# Mutating a minibinder against a Rothia cysteine methyltransferase

The binder covered a mostly helical surface of a cysteine methyltransferase from Rothia. Its helix 1 lay along the target's N-terminal helix and a neighbouring tryptophan-rich segment, while its helix 3 reached a stretch of mixed acidic and aliphatic residues.

Target sequence, possibly one domain of the protein: MDDVRVERVLRAVECIPDGSVATYGDIGNVTGESARVIGRVLALWGSTVPWWRVCNSKGEIPGHSAEALELWLADKLPIKAHGSLKLVECRVNVAALKDQVATVLDALESN

Starting binder, 77 residues: NKIKKLMAIQKEKAKIYNDLKDKLREILKNKNAKEARKAFEELKKEYAKIIKEPKLKRHAEKVLKRFEKILEIKLAQ

All structures and binding outcomes here were predictions drawn from a modelled interface, and none was measured. At each step a script mutated the reference, meaning the best design so far.

## 1. A14→S and I70→Y

Carrying A14→S and I70→Y, the binder was predicted to attach far less firmly. Binder A14 had grazed target S47 and T48, and binder I70 had rested against target E70 and L71. The variant could not be placed reliably, leaving no new contacts to inspect. A bulky tyrosine may have crowded the target helix, but the serine could also have contributed. The starting design remained the reference.

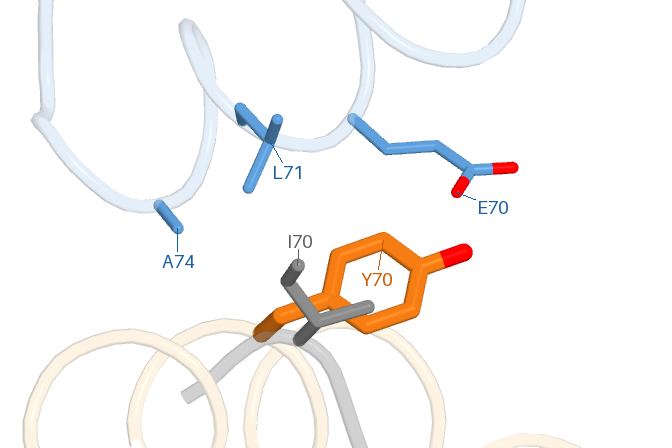
I70→Y near target E70, L71 and A74, with the old side chain gray, the new one orange and target residues blue. Throughout, dashed lines are the polar contacts of just the one model drawn; the text goes by what most predictions agree on, which may be fewer bonds.

## 2. I3→F and L6→G

The I3→F, L6→G variant, set against the reference, was predicted to bind more weakly. Binder I3 had lain against target D3, V4 and E7; phenylalanine kept V4 and E7 but lost D3. Glycine gave up most of binder L6's contact with target E7. Elsewhere, binder K2 gained a hydrogen bond to the target N111 backbone, and binder Q10 lost its bond to target E7. Thinner packing or glycine's poor helix propensity could explain the decline. Neither mutation was kept.

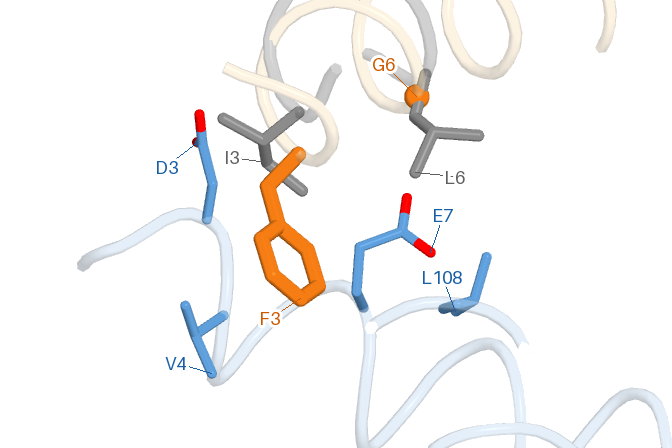
I3→F and L6→G near target D3, V4, E7 and L108.

## 3. K13→L

When K13→L was introduced into the reference, predicted binding declined. Leucine lay against target T48, as lysine had. Binder H59, however, lost its contact with T48, and binder Q10 its hydrogen bond to target E7. The cost may have come indirectly through neighbouring residues, since the contact at position 13 did not explain it. Lysine stayed.

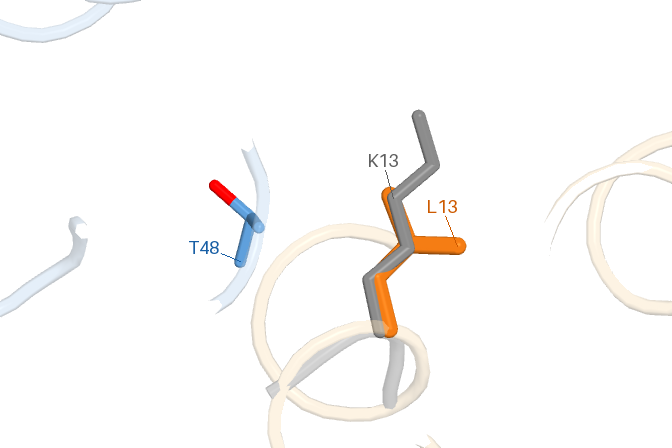
K13→L beside target T48.

## 4. R25→A

Predicted affinity for the R25→A variant stayed about the same. Binder R25, on helix 1, had formed a salt bridge with target E70, whereas alanine made no lasting contact. The bridge appeared dispensable, as ion pairs often are when water competes for both charges. The reference was unchanged.

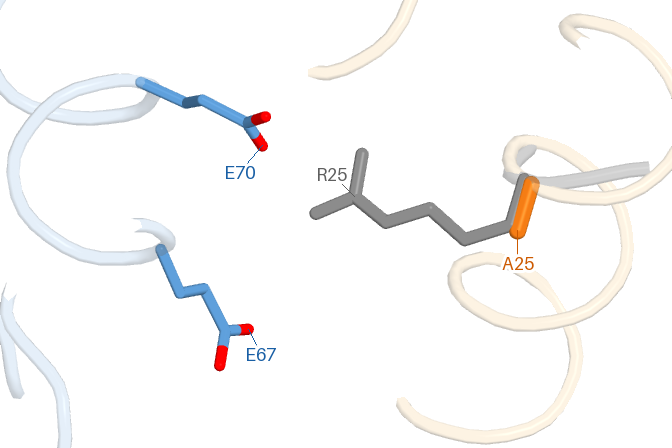
R25→A near target E67 and E70.

## 5. K69→N and I73→F

For modelled binding, K69→N with I73→F was strongly detrimental. Both lay on binder helix 3. Asparagine preserved lysine's contact with target A74, but phenylalanine touched only target L73, where isoleucine had spanned L73 and A74. Binder R66 also lost contact with target L71, and binder R25 its salt bridge to target E70. The rigid ring may have seated the helix poorly, although this pair did not separate the effects. Both were discarded.

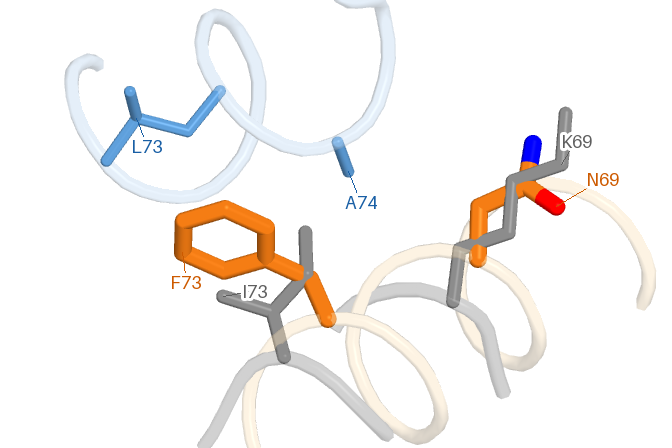
K69→N and I73→F near target L73 and A74.

## 6. K62→N

Carrying K62→N, the binder was expected to attach about as firmly as before. Binder K62, on helix 3, had only brushed target E14, and asparagine found no stable partner. Binder K2 gained a hydrogen bond to the target N111 backbone, while the links from binder Q10 to target E7 and binder R25 to target E70 disappeared. Those losses were apparently tolerable. The reference stood.

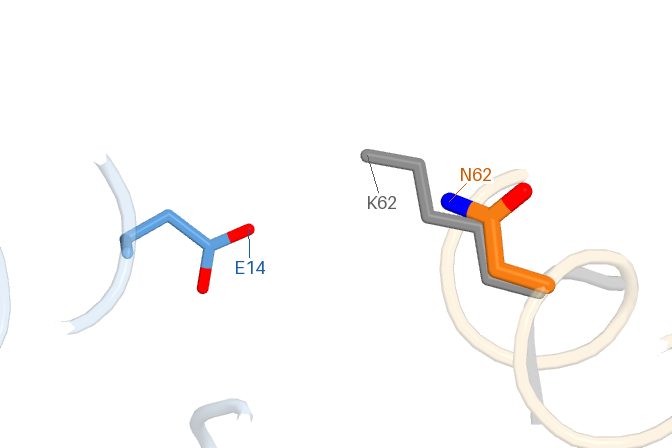
K62→N near target E14.

## 7. Q10→R

Compared with the reference, the Q10→R variant was predicted to bind more tightly. Binder Q10, on helix 1, had hydrogen-bonded to target E7 and T48 while lying against target L10, W45 and T48. Arginine kept that packing, formed salt bridges with target E7 and E14, and hydrogen-bonded to the T48 backbone.

Its long, positively charged side chain plausibly suited a site with both nonpolar surface and glutamates. That benefit seemed to outweigh the nearby positive charge of target R11 and the loss of binder H59's contact with target T48. This variant became the reference.

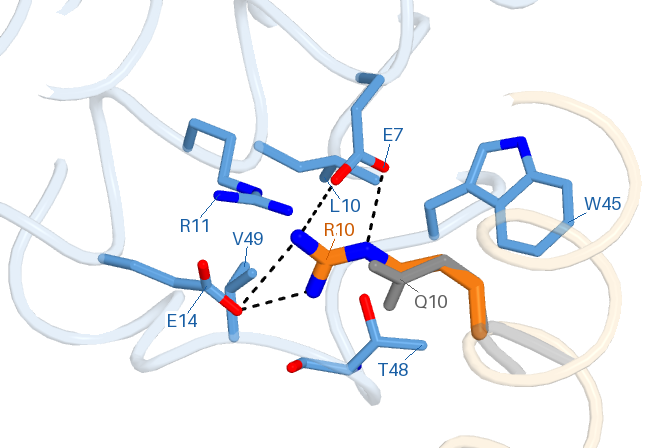
Q10→R among target E7, L10, R11, E14, W45, T48 and V49.

## 8. K2→H

When K2→H was introduced, computed binding held roughly steady. At the start of helix 1, binder K2 had hydrogen-bonded to the backbone of target L108 and touched target N111. Histidine merely skimmed L108, suggesting that these contacts with the target's C-terminal end contributed little. The mutation was not carried forward.

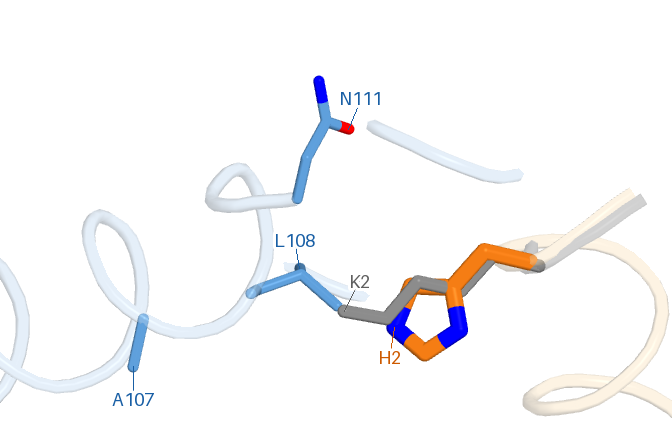
K2→H near target A107, L108 and N111.

## 9. Y17→G

Predicted affinity for the Y17→G variant went down. Binder Y17 had rested on target S47 and hydrogen-bonded to target W51 and E67, and glycine replaced none of this. Binder R66 also lost its salt bridge to target D75 and its proximity to target R53, while binder R10 traded packing against target T48 for a hydrogen bond. Tyrosine's ring and hydroxyl probably tied separate target segments to helix 1, which glycine may also have loosened. Tyrosine was retained.

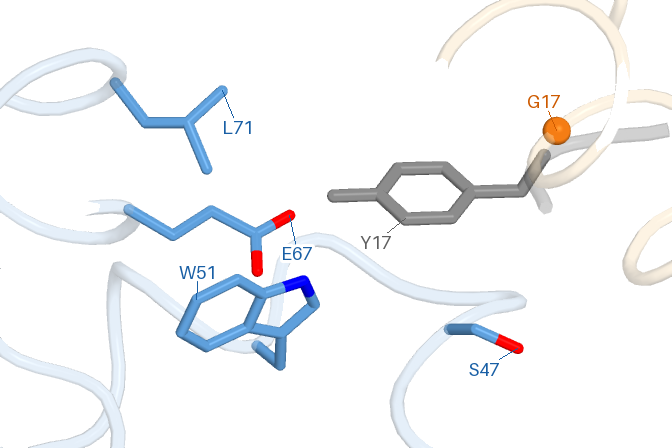
Y17→G near target S47, W51, E67 and L71.

## 10. L6→M

For predicted binding, L6→M was essentially neutral. Binder L6 had leaned on target E7, whereas methionine reached target L108, and binder R10 gained a hydrogen bond to target T48. One modest packing contact seemed to substitute for another. The reference kept leucine.

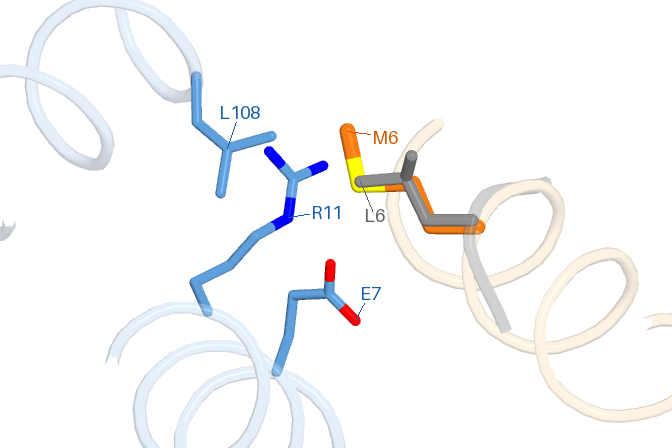
L6→M near target E7, R11 and L108.

## 11. K13→L

Carrying K13→L, now alongside R10, the binder was predicted to attach with about equal firmness. Leucine again took over lysine's contact with target T48, and binder R10 gained a hydrogen bond to that threonine. The contrast with step 3 suggested that context mattered: the binder Q10 and H59 contacts lost then were already absent from this reference. The mutation was not adopted.

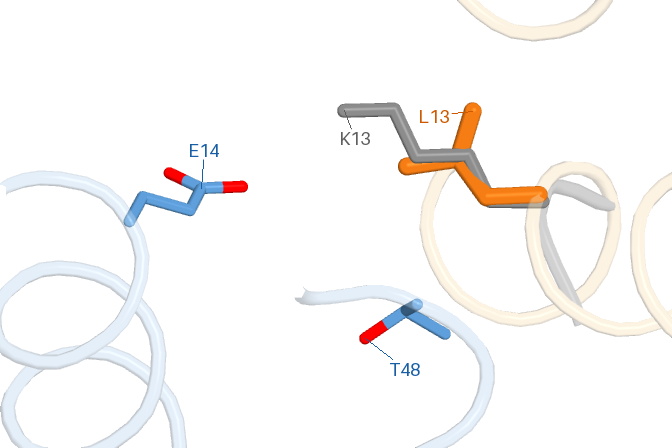
K13→L near target E14 and T48.

## 12. M7→K and K69→N

The M7→K, K69→N variant and the reference were predicted to bind about equally. Lysine kept binder M7's contacts with target D3 and W45 and added a salt bridge to D3; its long hydrocarbon stem probably stood in for methionine. Binder position 69 still touched target A74. Binder K2 and R10 gained hydrogen bonds to the target's A107 backbone and T48, respectively. Tolerance of K69→N here pointed toward I73→F as the problem in step 5, without proving it. The reference did not change.

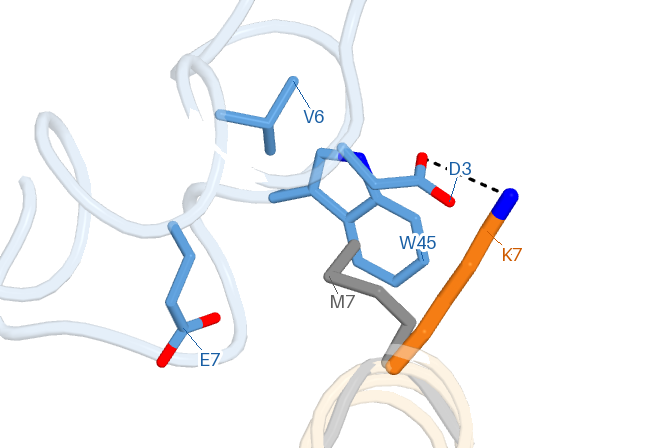
M7→K near target D3, V6, E7 and W45.

## 13. A14→Y and I70→N

When A14→Y and I70→N were introduced, predicted binding declined sharply, and no dependable bound arrangement emerged. Tyrosine may not have fitted where binder A14 had approached target S47 and T48. Polar asparagine may equally have been a poor replacement for binder I70 against target E70 and L71. As in step 1, the positions could not be disentangled, and both mutations were dropped.

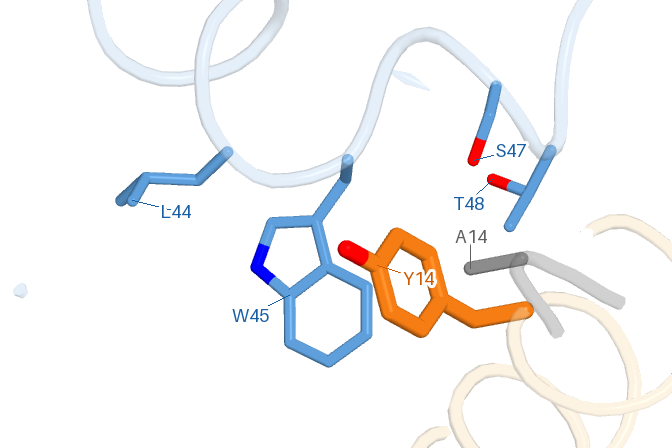
A14→Y near target L44, W45, S47 and T48.

## 14. M7→I and I70→E

Predicted affinity for the M7→I, I70→E variant fell steeply. Binder M7 had touched target D3 and W45, and binder I70 target E70 and L71, but the variant's placement was too uncertain to yield contacts. Repulsion between the new glutamate and target E70 was a plausible cause, though branched isoleucine might also have fitted poorly at position 7. The reference was retained.

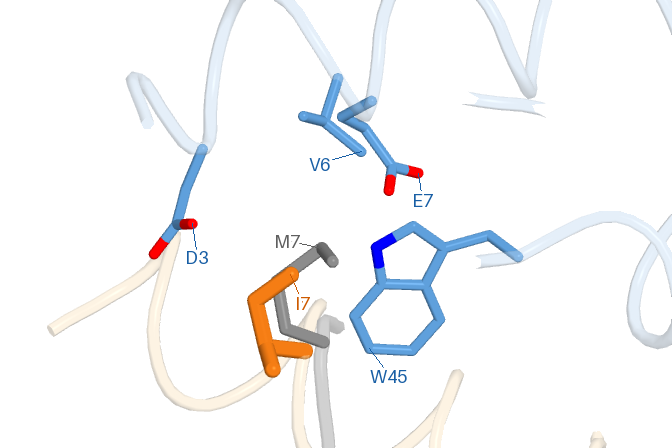
M7→I near target D3, V6, E7 and W45.

## 15. K13→M and I70→V

For modelled binding, K13→M with I70→V was beneficial. Methionine lay against target T48, as lysine had, while valine kept isoleucine's contact with target E70 but not L71. Binder H59 returned to target T48, and binder R10 gained a hydrogen bond to it. Binder K55 came near the like-charged target R11, and binder K74 stopped packing against target E70, though their salt bridge persisted.

A flexible nonpolar residue at 13 and a smaller one at 70 may have let the helices settle better around target T48. Neither mutation could be credited alone, and both entered the new reference.

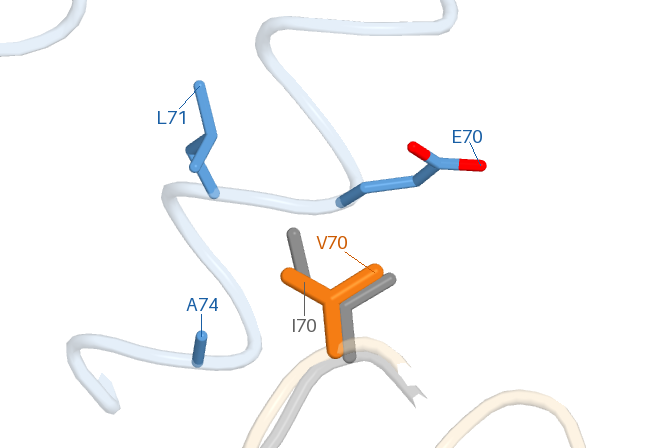
I70→V near target E70, L71 and A74.

## 16. I3→M and Y17→I

Carrying I3→M and Y17→I, the binder was predicted to attach much less firmly, and its position on the target was unresolved. Binder I3 had covered target D3, V4 and E7. Isoleucine at 17 could not supply tyrosine's hydrogen bonds to target W51 and E67, a likely cost given step 9, although methionine's share was unknown. Neither mutation was kept.

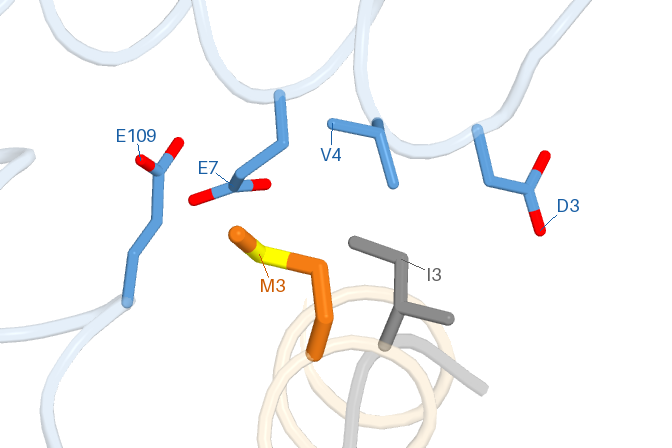
I3→M near target D3, V4, E7 and E109.

## 17. N18→H

Set beside the reference, the N18→H variant was predicted to bind about the same. Binder N18, on helix 1, had scarcely reached target S47, and histidine made fuller contact. Covering a little more of a small polar residue apparently added little. Asparagine stayed.

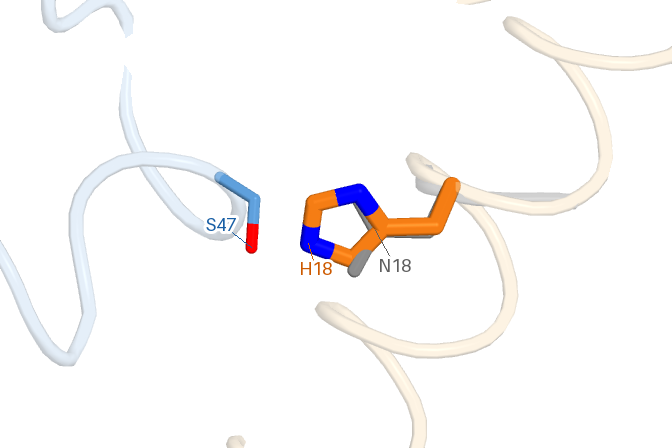
N18→H beside target S47.

## 18. R10→V

When R10→V was introduced, predicted binding declined greatly. Valine still touched target L10, W45 and T48, but arginine's salt bridges to target E7 and E14 and hydrogen bonds to T48 were gone. Relief of the like-charge contacts between target R11 and binder R10 and K55 did not compensate. Packing alone therefore seemed insufficient at position 10, and arginine was kept.

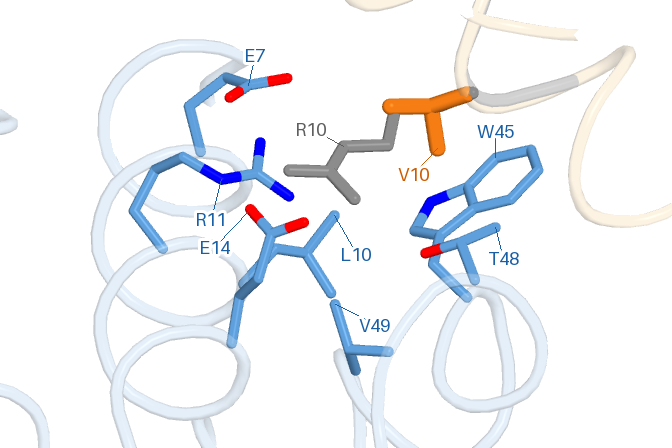
R10→V among target E7, L10, R11, E14, W45, T48 and V49.

## The resulting design and the target's preferences

The best design was the reference from step 15, carrying Q10→R, K13→M and I70→V. It was predicted to bind far better than the starting design, with a confidently modelled interface.

Final binder: NKIKKLMAIRKEMAKIYNDLKDKLREILKNKNAKEARKAFEELKKEYAKIIKEPKLKRHAEKVLKRFEKVLEIKLAQ

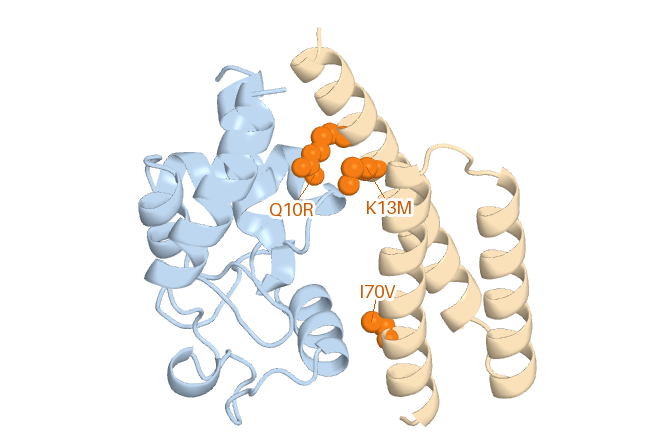
The final complex, with the target pale blue, the binder pale orange and the side chains from Q10→R, K13→M and I70→V as orange spheres.

The predictions most clearly favored arginine at binder position 10, reaching target E7, E14 and T48, and tyrosine at 17, hydrogen-bonding to target W51 and E67. As a pair, they also favored methionine at 13 against target T48 and compact, nonpolar valine at 70 against target E70. Isoleucines at binder positions 3 and 73 supplied packing that appeared worth keeping. Positions 2, 18, 25 and 62 tolerated the substitutions tried, as did 6 with methionine, and 7 and 69 with lysine and asparagine together.

The predictions disfavored a short nonpolar side chain at binder position 10 and removal of the tyrosine at 17. With less certainty, because these came only in pairs, they argued against aromatic, polar or acidic residues at 70, enlarging alanine 14, phenylalanine at 3 or 73, and glycine at 6.